Client: The target is a DinB family protein, with this sequence: MNEEKRQLREKIAALLHQTSEDHHVAYKETDGVDPDWSIWYAGHLLEQSFDKLLDAKLLKSDLIYLLVLVDKQQMSEAPGSHWENYYADFFVRRYVK

The starting minibinder is: MSEIIAYAKANFKGMPLSAIAEALFRVSERLRAKGIDPDEFYSSPKPSPELMKELRKALKELQ

The predicted pose of the binder on its target:
Amino acid sequence: MNEEKRQLREKIAALLHQTSEDHHVAYKETDGVDPDWSIWYAGHLLEQSFDKLLDAKLLKSDLIYLLVLVDKQQMSEAPGSHWENYYADFFVRRYVK
Amino acid sequence: MSEIIAYAKANFKGMPLSAIAEALFRVSERLRAKGIDPDEFYSSPKPSPELMKELRKALKELQ
């Protein structure tokens, strides 16, 4: 069906992956441990124009909440899945027609 | 960090980030339903008493 949606899903997943690598570098002293990871991720994603990628008005506070929500959903519904793909599907379903 | 999240963490000590974030999302959705851009309230150096009242109310509902 949606080659456009599939390509966007791949871009979101790639950006999430890059964000996780950048986060680990930033938190190297604690071996990637950051209790407030959703704050860091949200800021980083918006710096990389995540809102424009989704074509959405997305506040940092919105994105912090959504990251916490999708993490909980993935742990509950699909704990063995690749998180980047699970999160990308979530954002496509929520923001992409 | 003049963001509403930092202010809320300082003002509601011991509250998990997940609860604060969910409460803010609820307040944001209520403002949007009224046609109000939440960023106009969240970008202020000091949140209004009205905003803090709404945030406190939302946190209570989550408890």

Consultant: All structures and effects on binding discussed here are computed predictions, not measurements.

Client: The first step is S43N in the binder's third helix. What happens?

Consultant: Predicted affinity decreases sharply. S43 has no stable contact with the target, yet with asparagine there the binder can no longer be placed reliably. The contacts don't explain the loss, and the starting design remains the parent.

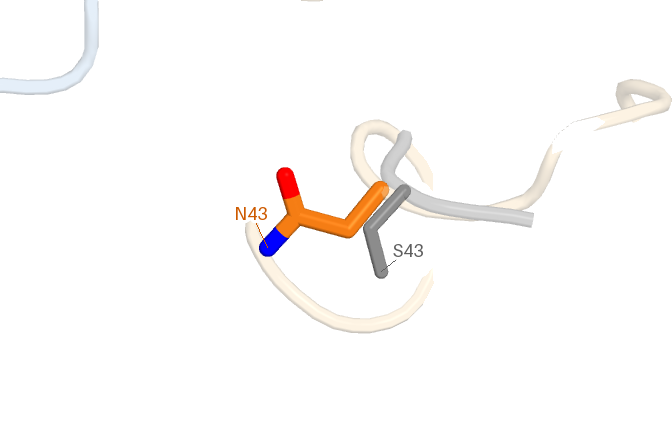
Close-up of S43N, with the old side chain gray and the new one orange; target residues, blue in these close-ups, are too distant to appear here. Throughout, dashed lines are the polar contacts of just the one model drawn; the text counts only contacts that most of the models share.

Client: What about E3F, in the first helix?

Consultant: It is predicted to be very damaging. Binder E3 lies against target K60 and forms a salt bridge with it, whereas the variant has no dependable binding mode. Phenylalanine cannot pair with the lysine's positive charge, which may account for the loss.

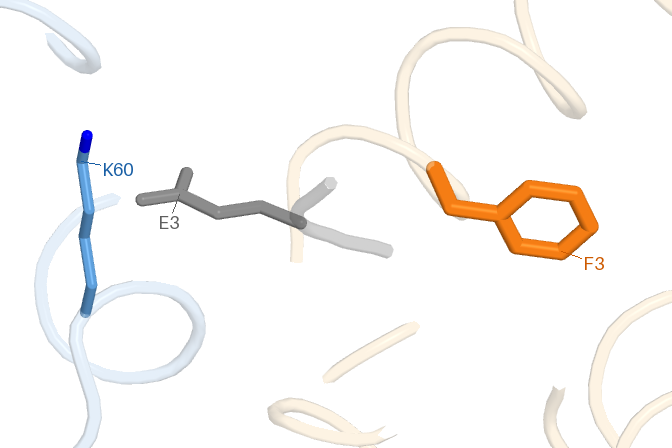
E3F beside target K60, with the variant overlaid on the parent's pose.

Client: And D39L, in the third helix?

Consultant: Predicted binding is greatly reduced. Binder D39 rests against target L59, so a second leucine might seem a natural partner, but the binder's placement becomes uncertain. Aspartate's charge or polarity may matter more here than a hydrophobic match.

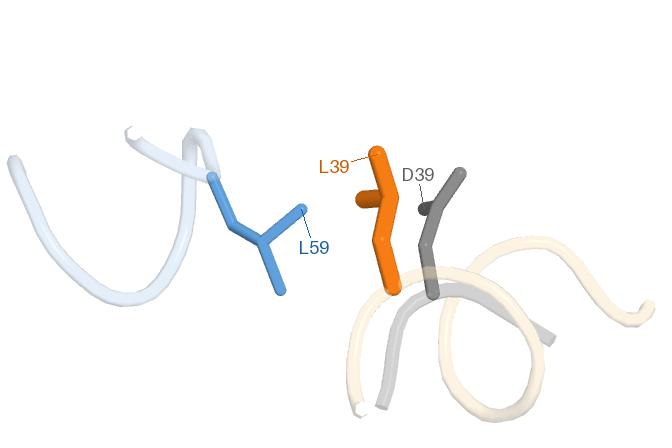
D39L and target L59, with the variant superimposed on the parent's pose.

Client: How does F25K, in the second helix, fare?

Consultant: The modelled interface deteriorates badly. Binder F25 packs against target D62 and Y65, and the lysine variant finds no convincing position. Lysine could in principle pair with D62, so the result suggests that this site prefers a broad aromatic surface to an opposite charge.

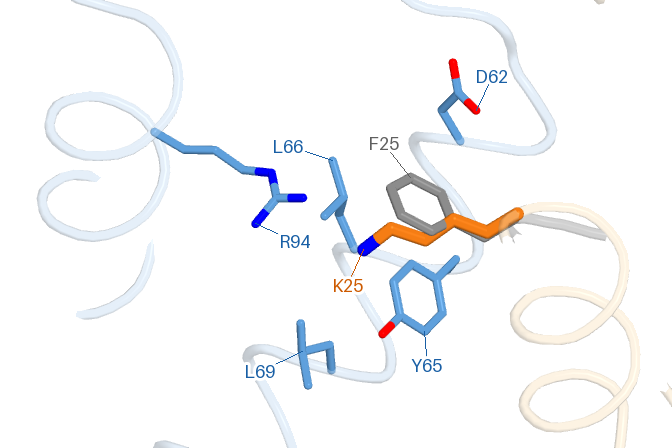
F25K laid onto the parent's pose, with target D62, Y65, L66, L69 and R94.

Client: What does A21I do, one turn earlier in that helix?

Consultant: It is expected to hurt a great deal. The methyl group of binder A21 sits against target Y65, and with isoleucine no reliable complex emerges. A larger, branched side chain probably crowds a place where the two proteins come close.

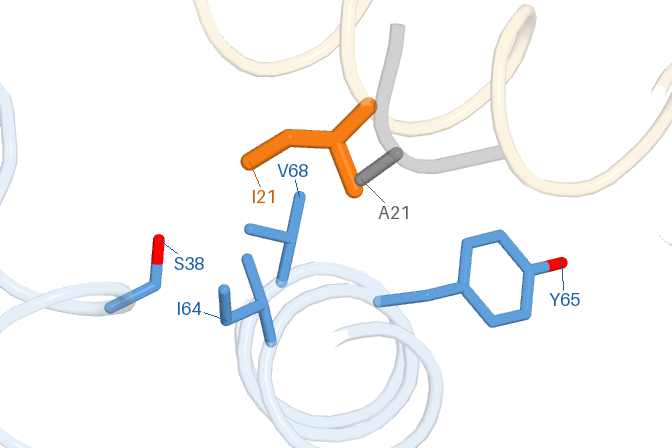
A21I among target S38, I64, Y65 and V68.

Client: Next is M1G/I4E, at the binder's N-terminus and in its first helix. What is the result?

Consultant: Predicted affinity increases, and this variant becomes the parent. Binder I4 has no consistent target contact, while E4 touches target S61 and hydrogen-bonds to it. Position 1 makes no lasting contact as either residue. Elsewhere, binder F25 gains contact with target L66, although binder K9 loses its salt bridge to target D36 and binder P38 leaves target L59. The new hydrogen bond is a plausible contributor, but the substitutions come together, so neither can take the credit.

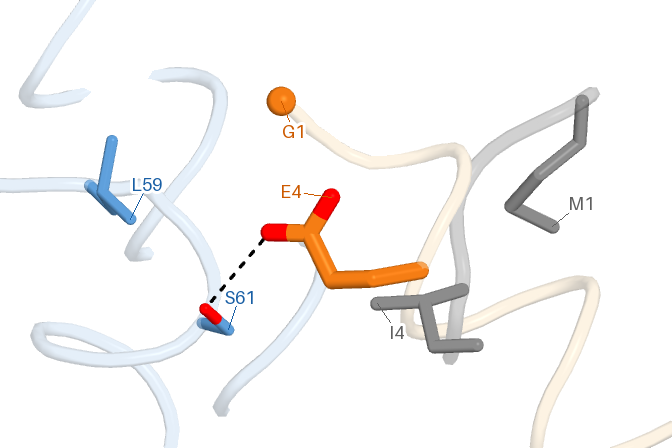
M1G/I4E, with target L59 and S61.

Client: What does S43N do on this parent?

Consultant: Predicted binding is again strongly reduced. As before, the serine has no regular partner on the target and the asparagine variant cannot be placed with confidence. An effect on the binder's own conformation is possible, but the contacts offer no explanation.

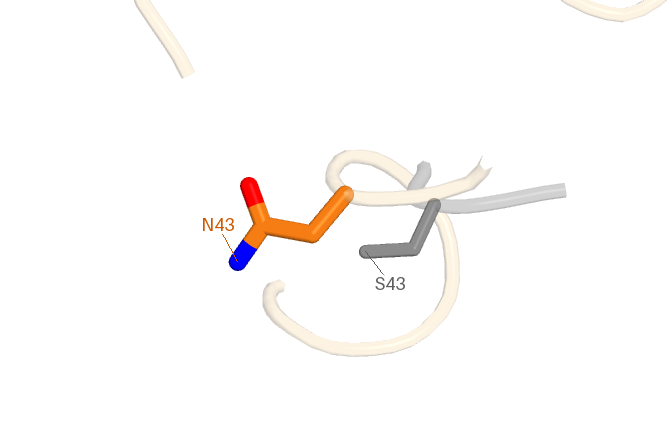
S43N, with no target residue near enough to show.

Client: And S28A, in the second helix?

Consultant: Predicted affinity decreases steeply. Binder S28 only grazes target L59 and D62, yet alanine leaves the binding mode unresolved. The two residues differ by just a hydroxyl, so that group may support the local structure or polar environment more than its light contact suggests.

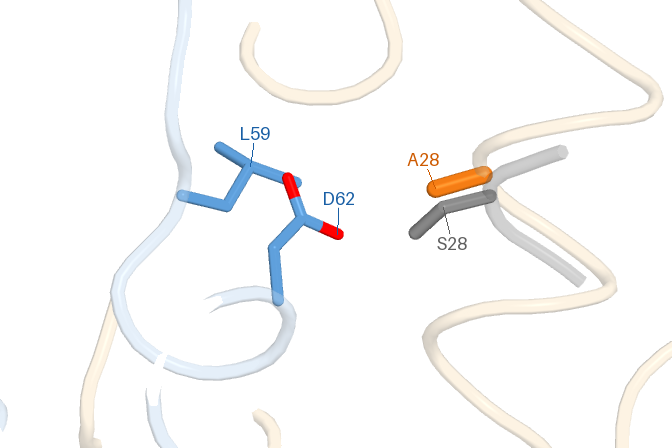
S28A near target L59 and D62.

Client: How about D39I?

Consultant: The modelled interface deteriorates. The binder's new isoleucine lies against target L59, just as the aspartate does, so no lost contact explains it. Together with D39L, this suggests that a hydrophobic side chain cannot replace what the carboxylate offers.

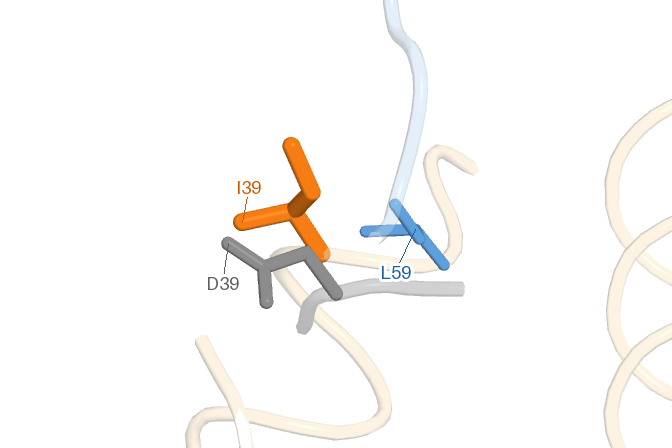
D39I next to target L59.

Client: What comes of M15Y, in the loop between the first two helices?

Consultant: Predicted binding is improved, and M15Y joins M1G/I4E in the parent. Neither methionine nor tyrosine holds a contact with the target. However, the salt bridge from binder K9 to target D36 returns, while binder I5 loses contact with target S61. The benefit may be indirect, perhaps through the way the loop positions the first helix.

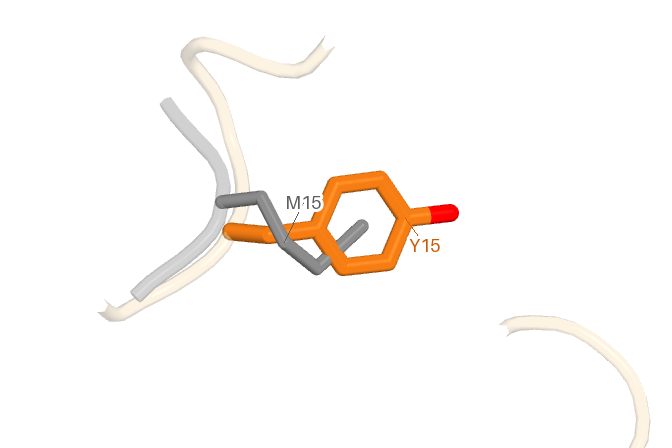
M15Y, with no target residue within drawing distance.

Client: What happens with E29P, within the second helix?

Consultant: The modelled interface improves, so E29P is carried forward too. Position 29 has no persistent target contact before or after, but the binder shifts on the target. Binder I5 gains contact with target I39, binder P38 returns to target L59, and binder D39 gains a hydrogen bond to the backbone of target K60. In exchange, binder E4 gives up its hydrogen bond and packing with target S61, and I5 leaves target I64. Proline usually disrupts or bends a helix, and here such a distortion may seat the neighbouring parts more favorably.

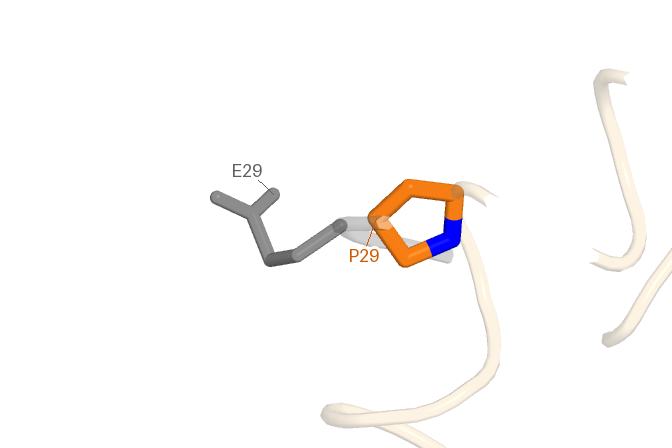
E29P, with no target residue close enough to be included.

Client: And A19L, also in the second helix?

Consultant: It is predicted to be tolerated, with binding essentially unchanged. Neither residue engages the target steadily, so the extra bulk presumably has room but nothing to add. The parent keeps A19.

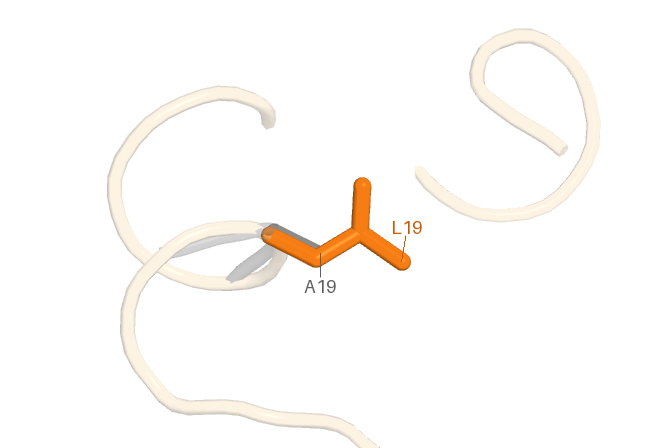
A19L, with no target residue near enough to draw.

Client: How does A21I behave on the current parent?

Consultant: Predicted affinity decreases markedly. This time the isoleucine can be placed, touching target I64 as well as Y65, the alanine's partner. But binder L17 loses its contact with target I39. The added bulk seems to gain a local contact at the cost of the fit nearby.

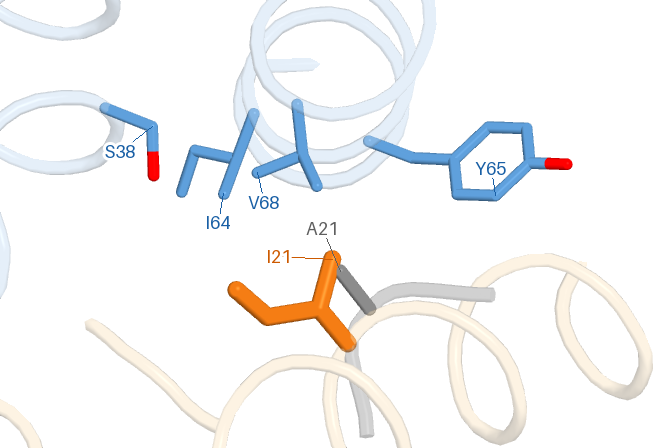
A21I with target S38, I64, Y65 and V68 around it.

Client: What about the pair F25K/D39E?

Consultant: Together they are predicted to be severely damaging. In the parent, binder F25 lies against target D62 and Y65. Binder D39 touches target L59 and K60, and hydrogen-bonds to the backbone of K60 and S61 and to the S61 side chain. The variant has no trustworthy placement. F25K alone is already very damaging in the prediction for the starting design, so the share of D39E is unknown.

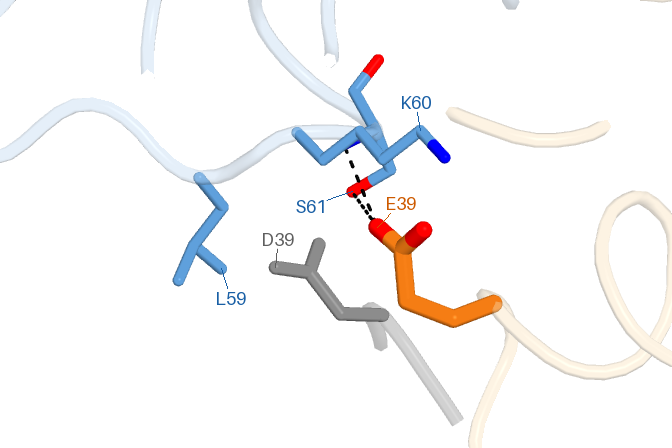
The D39E substitution of this pair, with target L59, K60 and S61.

Client: And A21E/D39E?

Consultant: Predicted binding is reduced by a wide margin. The parent has binder A21 against target Y65 and binder D39 hydrogen-bonded to target K60 and S61, while the variant settles into no clear arrangement. Glutamate could crowd position 21, and its extra methylene could misalign the hydrogen bonds at position 39, but this step cannot separate the two.

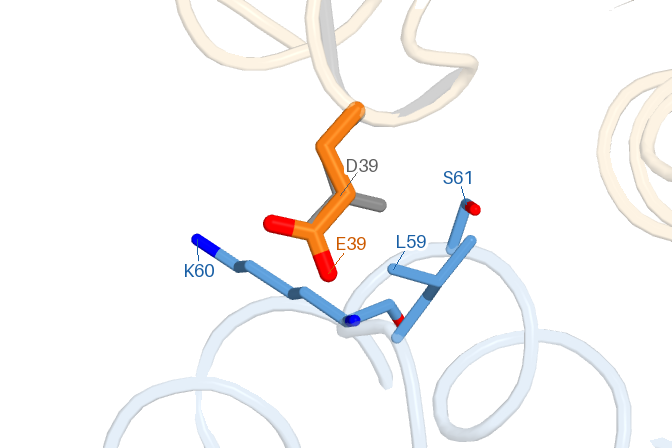
D39E from this pair, overlaid on the parent's pose, with target L59, K60 and S61.

Client: What does P38H do, in the third helix?

Consultant: This substitution is expected to hurt badly. Binder P38 nestles against target L59, and with histidine the binder's position becomes unreliable. Proline's compact, rigid ring may both suit the leucine and shape the start of the helix, roles that a larger, more polar side chain would fill poorly.

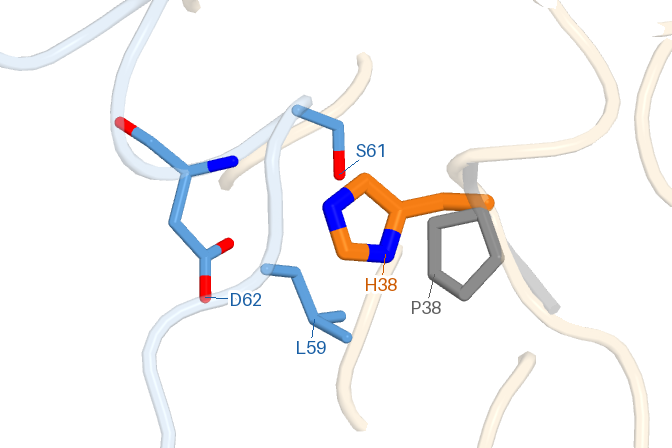
P38H superimposed on the parent's pose, with target L59, S61 and D62.

Client: How does L17H/E22D, in the second helix, turn out?

Consultant: The modelled interface deteriorates substantially. Binder L17 contacts target D36 and I39, whereas histidine keeps only I39. At binder position 22, both glutamate and the shorter aspartate touch target Y65. Poorer hydrophobic packing at 17, shorter reach at 22, or both could be responsible.

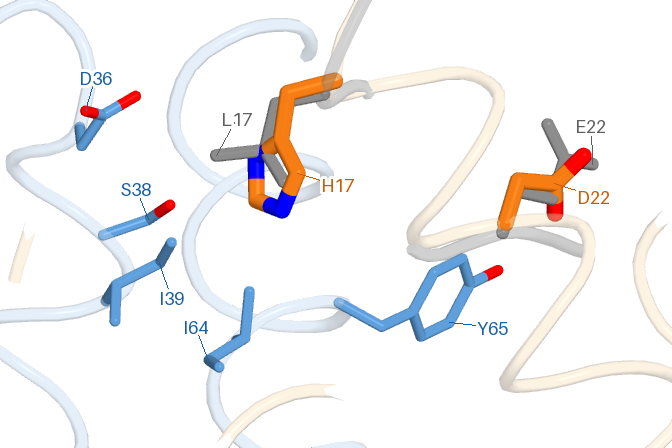
L17H/E22D, with target D36, S38, I39, I64 and Y65.

Client: And A21E on its own?

Consultant: Predicted affinity decreases greatly. Like isoleucine, glutamate reaches target I64 in addition to Y65, and binder F25 picks up target L66. Meanwhile binder L17 comes away from target D36 and I39, and binder K9 loses its salt bridge to D36. Since a hydrophobic and a charged replacement both dislodge L17, size is the likely common problem. A21E could also be enough to explain the A21E/D39E result.

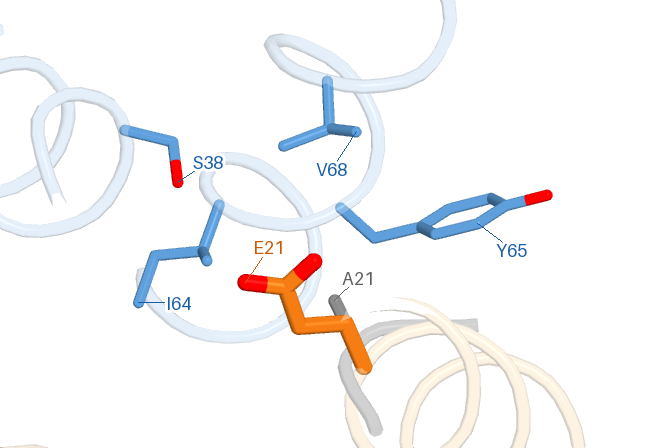
A21E among target S38, I64, Y65 and V68.

Client: Which design ranks highest overall?

Consultant: The one carrying M1G/I4E/M15Y/E29P. Its predicted binding is greatly improved over the start, and its interface is modelled with confidence.

Its sequence is: GSEEIAYAKANFKGYPLSAIAEALFRVSPRLRAKGIDPDEFYSSPKPSPELMKELRKALKELQ

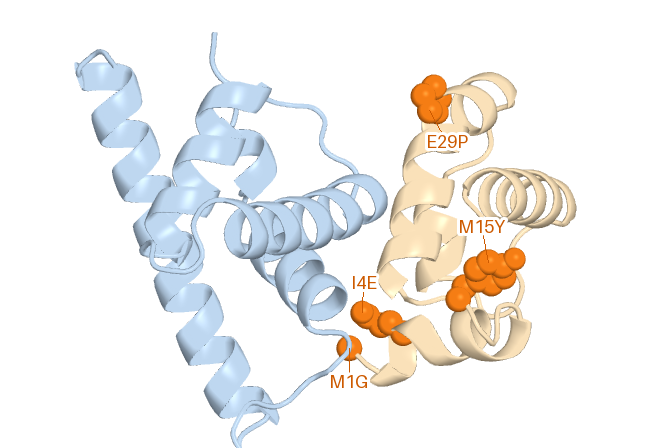
The whole final complex, with the target pale blue, the binder pale orange and the side chains that differ from the start as orange spheres.

Client: So what does this target want from a binder?

Consultant: The predictions favor a close fit of the binder's second helix against target Y65, with a small residue at 21, an aromatic ring at 25 that also meets target D62, and binder E22 alongside. Nearby, they favor hydrophobic side chains such as binder I5 and L17 against target D36 and I39. Complementary charges accompany this packing, with binder K9 paired to target D36 and binder E4 to target K60 in the final model.

Along target L59 to S61, the preferred partner is an aspartate at binder position 39, which accepts hydrogen bonds from the backbone and the serine. Around it, binder R32 and P38 lie against target L59, binder L24 meets target S61, and binder Y42 spans target I39, S61 and I64. Tyrosine at binder position 15 and proline at 29 are also favored, apparently for indirect reasons.

In the binder, the predictions disfavor bulk at 21, lysine at 25, histidine at 38, hydrophobic residues at 39, the L17H/E22D pair and, at least in the starting design, phenylalanine at 3. They also favor keeping S28 and S43, so a residue with little or no target contact is not necessarily free to change.